# Reading a nanobody interface on a bacterial HNH domain protein

The starting design is a 126-residue nanobody that meets its target, a bacterial HNH nuclease domain-containing protein, through its CDR2 and CDR3 loops. Every structure and binding outcome here comes from prediction rather than experiment.

Target sequence: MKLIGKPRIKLEDILKKDNYFQSFKLKKRLFAANLKPRHCEECGWKKVSEDGRTPLELDHINGDSADNRLENLRVLCPNCHSLKPTHRGRNIKKKK

Starting nanobody: QVQLVESGGGLVQAGDSLRLSCAASGRTFSTSTMGWFRQALGKEREFVAVISGSDGSTYYTDSVKGRFTISRDNAKNTVYLQMNSLKPEDTAVYYCARNDPSKGGSAYREDFYTYWGQGTQVTVSS

Co-folded model of the target and the binder:
């Protein structure tokens, strides 16, 4: 039987251009695989909540959430992430 | 304390296979993320492949995908790079690299890795 291990998509199959994957889940996979640091890559913030959660967010550097190549991903704290011009669709034309 | 020694390089013909080995010393090898990088003459060192220490996940640069396989043998403290269907463009010094807990950057970047080997030359003639 080949179902053991089958439900998990291999991380290398997720880490591709033109491949949507939920960023929260991808972040967890990257941390579990030790392929991204558990701190903000811009400011070094690494606080952990009292229940052990790491409230860091996965950012797509070029703003394209379907571009999940490892080189297009960075880990940011909520503060640094919210300031990016591409945060949550802010890469479309914006009013000030 | 931590030392990485690459071996298995050499001169081969296009289309040949070659397996590189990287013998690691020091504790915590089995949990360390290990990578291979290469540097061709006159170029910057570039990412080739990485294998996670925690779950064995792998990632490859596009130019080697399907031809190269990274693997590890924790009993021997060794990481391997199996290189099939070699091309002249694969000619480079190949470096083994090891991350010790979280540094900046991602596993495809040099600044993720704390320890580096001295490199082994791979030359692929046409």
């Amino acid at each position: 039987m080949k179902l053991i291990g089958k439900p998990r998509i291999k991380l290398e199959d997720i880490l591709k251009k033109d491949n949507y994957f939920q960023s929260f889940k991808l972040k967890k996979r990257l941390f579990a695989a030790n392929l991204k640091p558990r701190h903000c890559e811009e400011c070094g913030w690494k606080k952990v909540s009292e229940d052990g959660r790491t409230p860091l967010e996965l950012d797509h550097i070029n703003g394209d959430s379907a571009d999940n190549r490892l080189e297009n991903l960075r880990v940011l704290c909520p503060n640094c992430h919210s300031l990016k011009p591409t945060h949550r669709g802010r890469n479309i034309k914006k009013k000030k | 304390q931590v030392q990485l020694v690459e071996s298995g390089g050499g001169l081969v013909q296009a289309g040949d296979s070659l397996r590189l080995s990287c013998a690691a010393s020091g504790r915590t090898f089995s949990t360390s993320t290990m990578g291979w990088f290469r540097q061709a003459l006159g170029k910057e060192r570039e990412f080739v492949a990485v294998i996670s220490g925690s779950d064995g996940s792998t990632y490859y640069t596009d130019s080697v995908k399907g031809r190269f396989t990274i693997s590890r043998d924790n009993a021997k403290n060794t990481v391997y790079l199996q290189m099939n269907s070699l091309k002249p463009e694969d000619t480079a010094v190949y470096y083994c690299a090891r991350n010790d807990p979280s540094k900046g950057g991602s596993a495809y970047r040099e600044d993720f890795y704390t320890y580096w080997g001295q490199g082994t030359q791979v030359t692929v003639s046409s």

Numbering runs sequentially along each chain, not by an antibody scheme. CDR2 lies against target Leu11, Glu12 and Ala32 to Leu35, with its Tyr59 reaching target Leu15, Leu70 and Glu71. CDR3 follows target Asn34 to Lys36 and also meets Leu70 and Glu71. Each variant edits the nanobody and is compared with the parent sequence, the best design up to that point.

## 1. Tyr108 to Ile

Tyr108, in CDR3, rests against target Leu70 and Glu71. Replacing it with Ile gives a predicted gain, and the edit is carried forward. Ile touches the same residues, so the contacts alone do not explain the improvement.

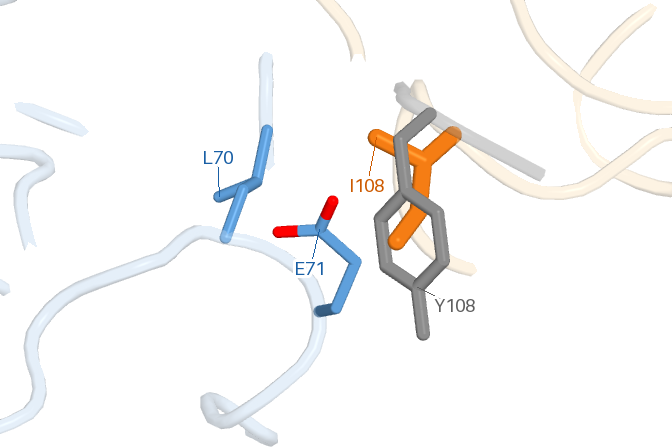
Tyr108 to Ile beside target Leu70 and Glu71, with the old side chain gray, the new one orange and target residues blue. Throughout, dashed lines are the polar contacts of just the one model drawn; some don't hold up in repeat predictions, and the text doesn't count them.

## 2. Ser52 to Glu, Tyr59 to His, Asn99 to Gly

Ser52 hydrogen-bonds to the target's Ala33 backbone, and Asn99 to target Asn34. Tyr59 lies across target Leu15 and Arg69 to Glu71, hydrogen-bonding to the Leu70 backbone and Glu71. The result is a large predicted loss, and the parent sequence stays. The complex cannot be modelled reliably, perhaps because several polar anchors change at once.

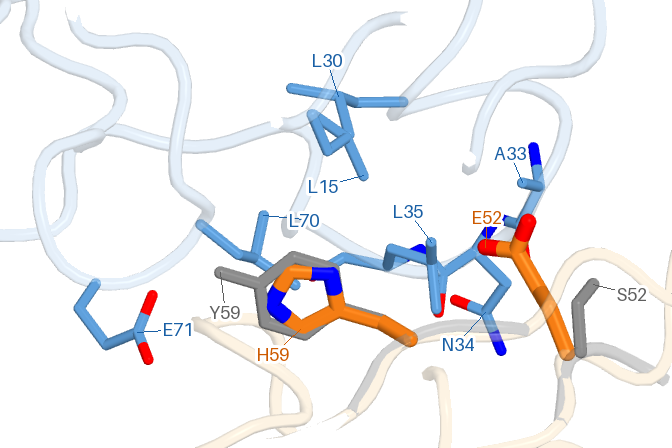
Tyr59 to His and Ser52 to Glu, laid onto the earlier pose near target Leu15, Ala33, Leu70 and Glu71.

## 3. Ser52 to Gly, Gly53 to Thr, Gly105 to Ser

Ser52 bonds to the target's Ala33 backbone, Gly53 has no steady partner, and Gly105 skims target Lys36, Pro37, His39 and Glu41. This variant is predicted to bind more tightly and becomes the parent sequence.

Gly52 makes little contact, but Thr53 now hydrogen-bonds to the backbone of target Ala32 and Ala33. Ser105 meets target Glu41, and nanobody Phe112 extends its contact to target Leu35, Lys36 and Pro37, while nanobody Ser54 and Asp55 lose contacts. CDR2 may sit more snugly this way, though no single edit can be credited.

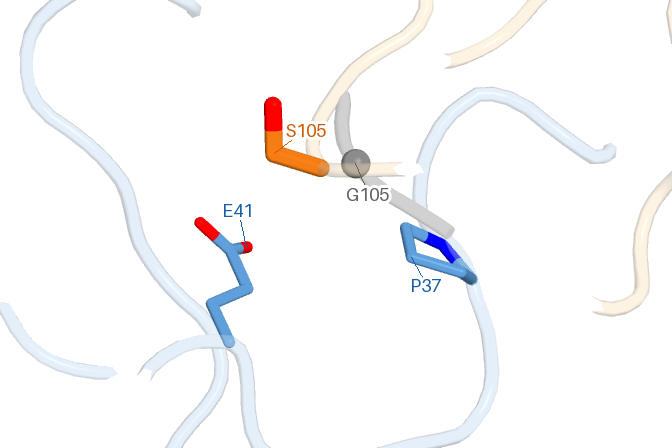
Gly105 to Ser beside target Pro37 and Glu41.

## 4. Thr33 to Ala, Ser102 to Thr, Ser105 to Gly

Thr33, in CDR1, hydrogen-bonds to the side chain and backbone of target Asn34. Ser102 has no steady contact, and Ser105 touches target Glu41. Together the edits bring a predicted loss and are dropped.

The new Ala still touches target Asn34 but has no hydroxyl to bond with, a plausible cost. Thr102 only grazes target His39, and Gly105 keeps little contact with target Glu41.

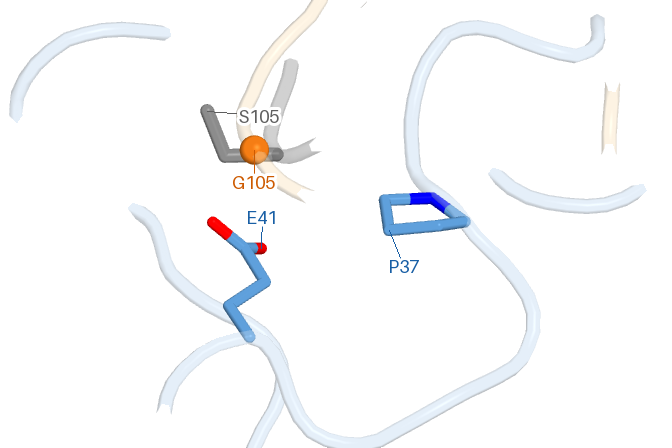
Ser105 to Gly near target Pro37 and Glu41.

## 5. Gly52 to Met, Ser106 to Asp, Phe112 to Leu

Gly52 sits lightly by target Ala33 and Leu35, Ser106 meets target Lys36, and Phe112 covers target Asn34 to Pro37. Predicted binding weakens sharply, so the parent sequence stands.

The pose shifts: Met52 reaches target Leu11 and Leu35, Leu112 loses steady contact, and nanobody Thr33 loses its bonds to target Asn34. Asp106 forms a salt bridge with target Lys36 but also approaches the like-charged Glu41, which may offset the attraction.

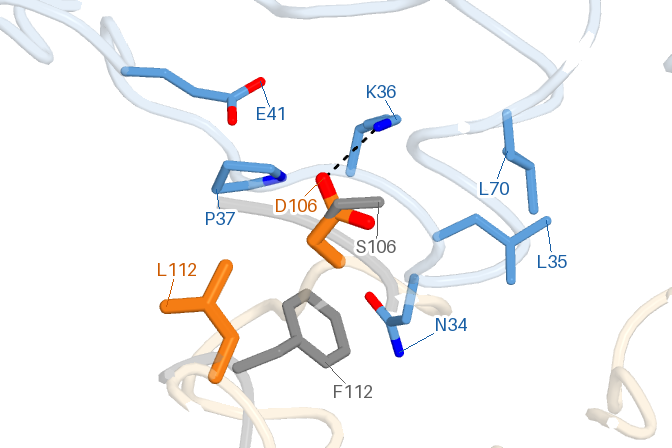
Ser106 to Asp and Phe112 to Leu near target Asn34 to Pro37 and Glu41.

## 6. Tyr59 to Arg, Pro101 to Leu, Ser106 to Asp

Tyr59 holds the target's Leu15, Leu70 and Glu71 patch, Pro101 has no steady partner, and Ser106 touches target Lys36. The variant is set aside after a large predicted loss.

The nanobody docks differently, with Arg59 bonding to target Ala32 and Asn34, Leu101 against target Glu12 and Leu35, and Asp106 faintly touching target Ala32. Losing the tyrosine may release the original arrangement.

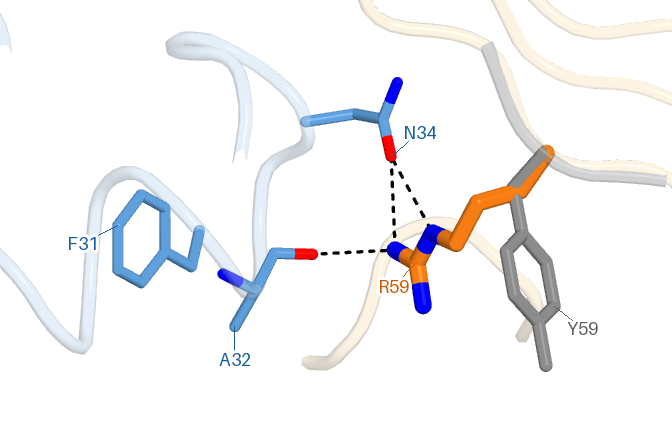
Tyr59 to Arg near target Phe31, Ala32 and Asn34, with the old binder laid onto the new pose.

## 7. Thr33 to Ile, Ser106 to Phe, Ile108 to Ala

Thr33 bonds to target Asn34, Ser106 meets target Lys36, and Ile108 leans on target Leu70 and Glu71. This combination is predicted to bind far more weakly and is not kept. No dependable pose emerges, so the lost hydroxyls, the bulky Phe and the shortened side chain at 108 all remain suspects.

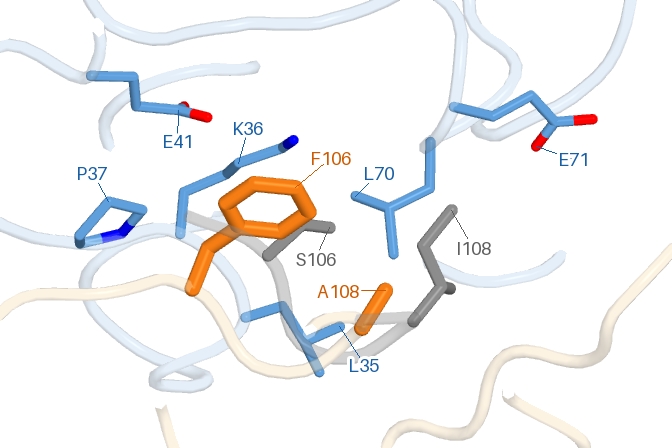
Ser106 to Phe and Ile108 to Ala near target Lys36, Glu41, Leu70 and Glu71.

## 8. Ser57 to Ala, Pro101 to Lys, Ser102 to Asn

Ser57 touches target Leu11, while Pro101 and Ser102 have no steady contacts. A predicted gain makes this variant the new parent sequence.

Asn102 lies against target Pro37 and Arg38 and hydrogen-bonds to the Arg38 backbone. Ala57 makes only light contact, and Lys101 none that persists. The longer reach of the Asn amide is the likeliest explanation, although that edit is not tested alone.

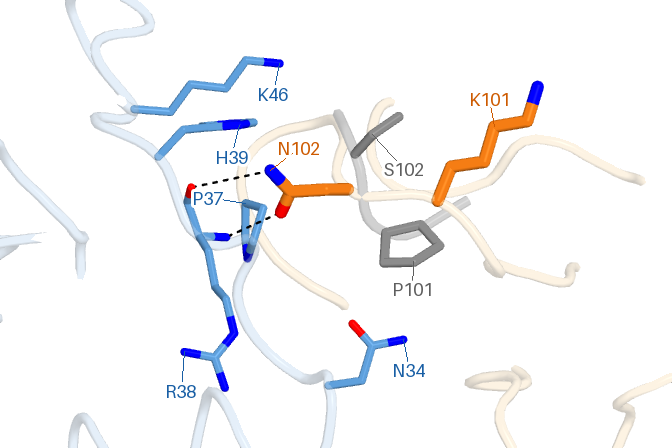
Ser102 to Asn and Pro101 to Lys near target Pro37, Arg38 and His39.

## 9. Ala57 to Ser

Ala57 brushes target Leu11, Ala33 and Leu35. Restoring Ser leaves predicted binding about the same, and Ala stays. Ser regains contact with target Leu11, while nanobody Tyr59 loses target Arg69. Either small residue seems adequate, so variant 8 probably owes its gain to the CDR3 edits.

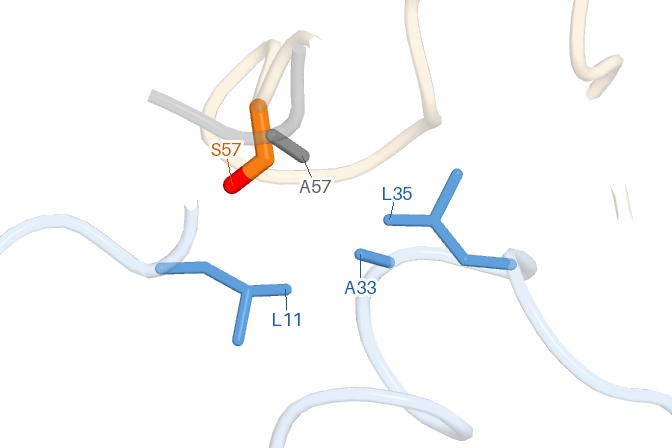
Ala57 to Ser beside target Leu11, Ala33 and Leu35.

## 10. Gly52 to Ile

Gly52 has only faint contact with target Ala33 and Leu35. Ile alone produces a large predicted loss and is discarded. The model finds no convincing pose. The branched side chain probably crowds a spot where CDR2 approaches the target backbone: light contact need not mean spare room.

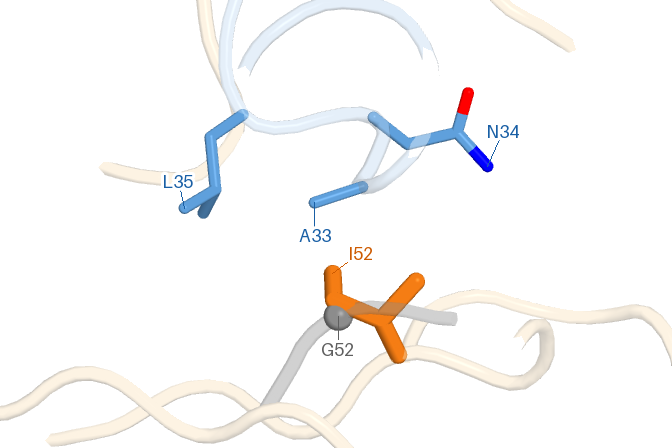
Gly52 to Ile near target Ala33, Asn34 and Leu35.

## 11. Val50 to Leu, Gly52 to Leu, Ala107 to Leu

Val50, Gly52 and Ala107 all border target Leu35, and Ala107 bonds to it backbone to backbone. The variant is predicted to bind much more weakly, leaving the parent sequence in place. Its placement is uncertain. The leucines probably overfill the space, though variant 10 suggests that bulk at 52 could be enough.

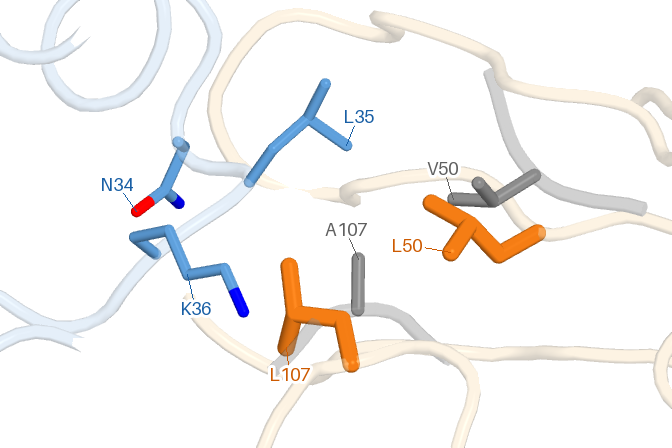
Ala107 to Leu and Val50 to Leu around target Asn34, Leu35 and Lys36.

## 12. Gly56 to Asn, Asn102 to Ser, Ser105 to Pro

Gly56 makes a backbone hydrogen bond with target Glu12, Asn102 holds target Pro37 and Arg38, and Ser105 engages target Lys36 and Glu41. The outcome is a predicted loss, and nothing is carried forward.

Pro105 keeps the old contacts, but Asn56 only skims target Glu12, and Ser102 retains Pro37 without Arg38. Nanobody Gly104 also loses its bond to target His39. A new salt bridge from nanobody Asp55 to target Arg8 apparently cannot make up for the looser CDR3.

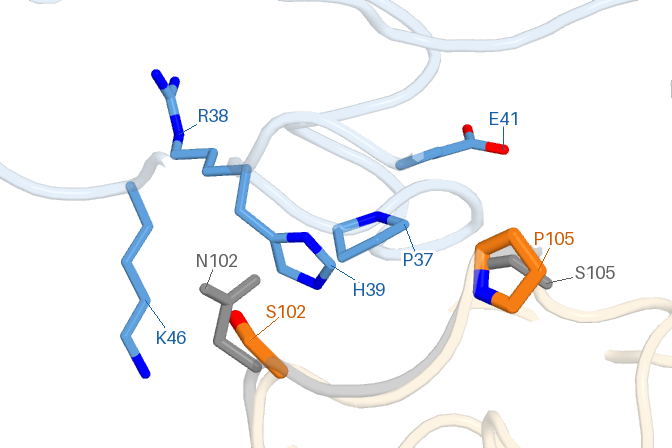
Asn102 to Ser and Ser105 to Pro near target Pro37, Arg38, His39 and Glu41.

## 13. Thr31 to Arg, Tyr59 to Thr, Ser106 to Thr

Thr31 grazes target Asn34, Tyr59 spans target Leu15 and Arg69 to Glu71, and Ser106 meets target Lys36. Predicted binding falls steeply, and the edits are dropped.

Arg31 remains peripheral and Thr106 adds a hydrogen bond to target Lys36, but Thr59 reaches only target Leu70. Losing the ring and its hydrogen bonds is the likely main cost. Nanobody Asp62 also comes near the like-charged target Glu71.

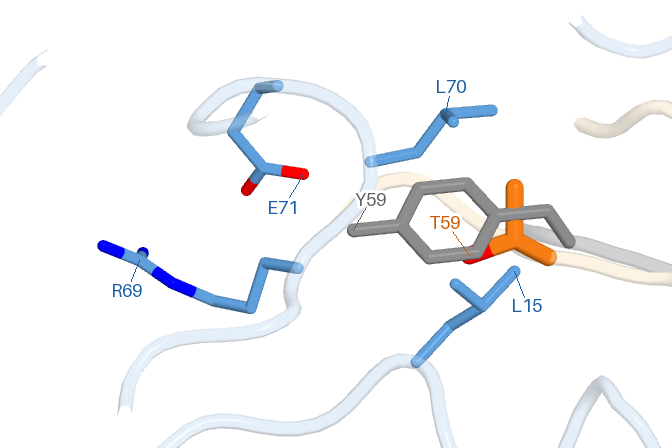
Tyr59 to Thr beside target Leu15, Arg69, Leu70 and Glu71.

## 14. Tyr59 to Ile, Lys103 to Met, Phe112 to Leu

Tyr59 covers the patch around target Leu70, Lys103 brushes target Pro37 and His39, and Phe112 lies along target Asn34 to Pro37. With a large predicted loss, the parent sequence is unchanged. No trustworthy complex is obtained; aliphatic side chains may be poor substitutes for the broad faces of these rings.

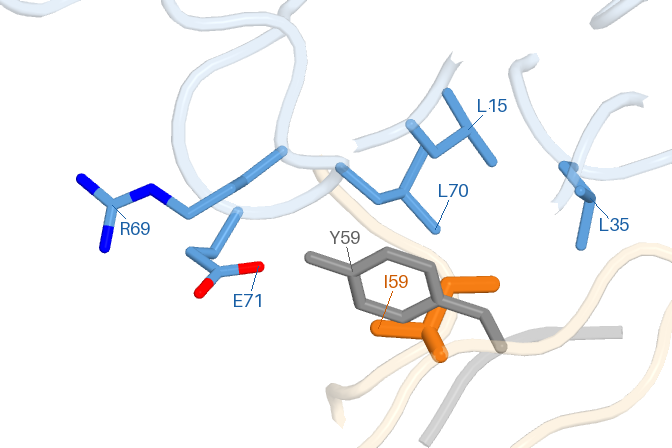
Tyr59 to Ile near target Leu15, Leu35 and Arg69 to Glu71.

## 15. Gly104 to Leu

The backbone of Gly104 hydrogen-bonds to target His39. With Leu, the nanobody is predicted to bind far more weakly, so Gly stays.

Leu touches target His39 without that bond, and nanobody Asn102 loses its hold on target Pro37 and Arg38. Glycine probably permits a loop shape or close approach that a side chain disturbs.

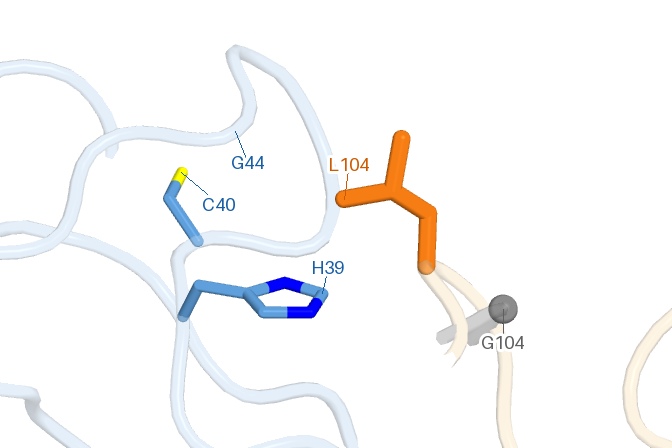
Gly104 to Leu near target His39, Cys40 and Gly44.

## 16. Thr53 to Ser, Ala107 to Ser, Phe112 to Trp

Thr53 bonds to the backbone of target Ala32 and Ala33, Ala107 to that of target Leu35, and Phe112 covers target Asn34 to Pro37. These conservative edits give a predicted loss and are not retained.

Trp112 keeps the same partners, and Ser107 adds a hydrogen bond to target Leu35. Ser53, however, keeps only the backbone-to-backbone link with target Ala33, and nanobody Ser105 leaves target Glu41. Thr's methyl may help seat CDR2, but the cause is not isolated.

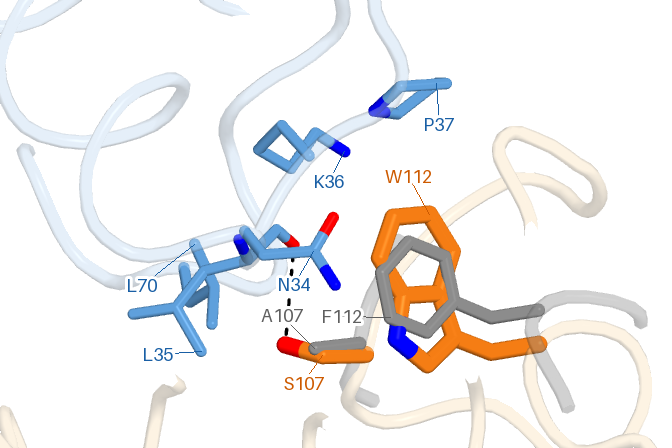
Phe112 to Trp and Ala107 to Ser along target Asn34 to Pro37.

## 17. Ile108 to Asn

Ile108 sits against target Leu70 and Glu71. Asn makes no clear difference to predicted binding, and Ile is kept. Asn retains only target Leu70, and nanobody Tyr59 and Ser105 each give up some contact. Since Ile improves on Tyr and Asn roughly matches Ile, moderate size may matter more here than hydrophobicity.

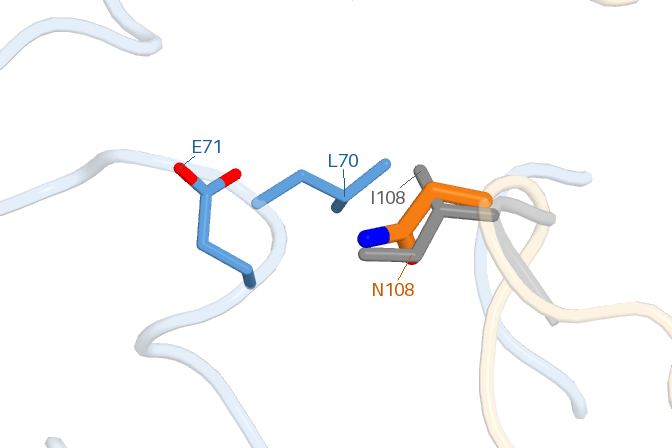
Ile108 to Asn beside target Leu70 and Glu71.

## 18. Gly56 to Arg

Gly56 bonds backbone to backbone with target Glu12. Predicted binding is essentially unchanged with Arg, and the parent sequence stays. Arg has no steady target contact, so the bond seems dispensable, which points to the CDR3 edits as the trouble in variant 12.

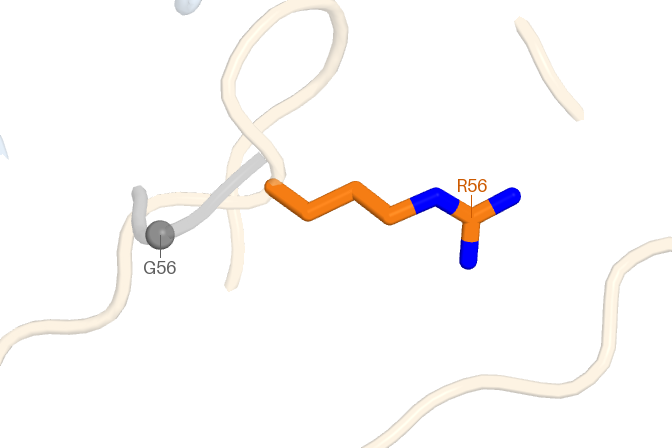
Gly56 to Arg, with the old binder laid onto the new pose and no target residue close enough to draw.

## 19. Thr53 to Ser, Gly56 to His, Gly104 to Ser

Thr53 bonds to target Ala32 and Ala33, Gly56 to target Glu12, and Gly104 to target His39. A large predicted loss follows, and the variant is set aside.

Ser53 still bonds to both alanines, and His56 keeps the Glu12 bond while touching target Lys10. Ser104 loses the His39 bond, and although nanobody Lys103 picks one up, Asn102 again leaves target Pro37 and Arg38. The echo of variant 15 suggests that even a small side chain at 104 disturbs the loop.

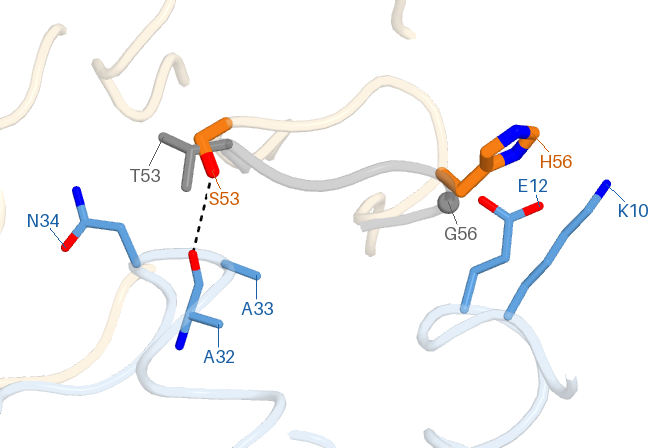
Thr53 to Ser and Gly56 to His near target Lys10, Glu12, Ala32 and Ala33.

## The resulting design

The best design overall is variant 8, which carries Ser52 to Gly, Gly53 to Thr, Ser57 to Ala, Pro101 to Lys, Ser102 to Asn, Gly105 to Ser and Tyr108 to Ile. It is predicted to bind far more tightly than the start, with a confidently modelled interface.

Its sequence: QVQLVESGGGLVQAGDSLRLSCAASGRTFSTSTMGWFRQALGKEREFVAVIGTSDGATYYTDSVKGRFTISRDNAKNTVYLQMNSLKPEDTAVYYCARNDKNKGSSAIREDFYTYWGQGTQVTVSS

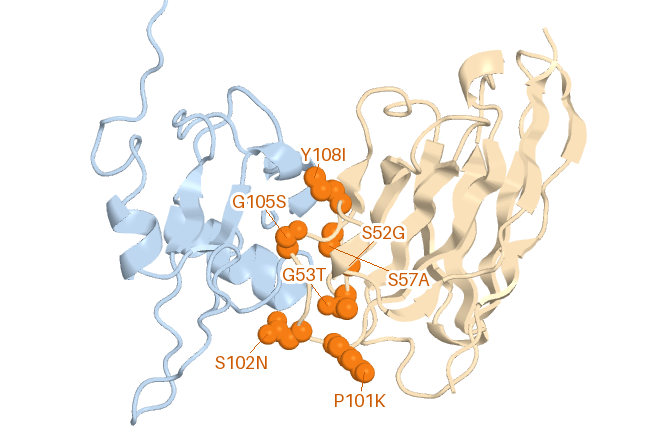
The whole final complex, with the target pale blue, the binder pale orange and side chains that differ from the start as orange spheres.

## What this target wants from a binder

The predictions favor a binder that follows the target from Ala32 to His39 with hydrogen bonds, many of them to its backbone. Compact polar residues suit this job: Thr33 and Asn99 at target Asn34, Thr53 at target Ala32 and Ala33, Asn102 at target Arg38, and Ser105 and Ser106 near target Lys36. Nanobody Val50, Gly52 and Ala107 fit closely around target Leu35.

Aromatic rings appear to carry the broader contacts, with Tyr59 on the target's Leu15, Leu70 and Glu71 patch and Phe112 along target Asn34 to Pro37. Every variant replacing Tyr59, or putting Leu at 112, brings a large predicted loss, though always alongside other edits. Nanobody position 108 favors a medium-sized side chain, while 56 and 57 tolerate the single edits tried.

The clearest things to avoid are bulk at nanobody position 52 and replacement of Gly104. Asp at 106 is also doubtful, since target Glu41 lies close to the Lys36 it would pair with.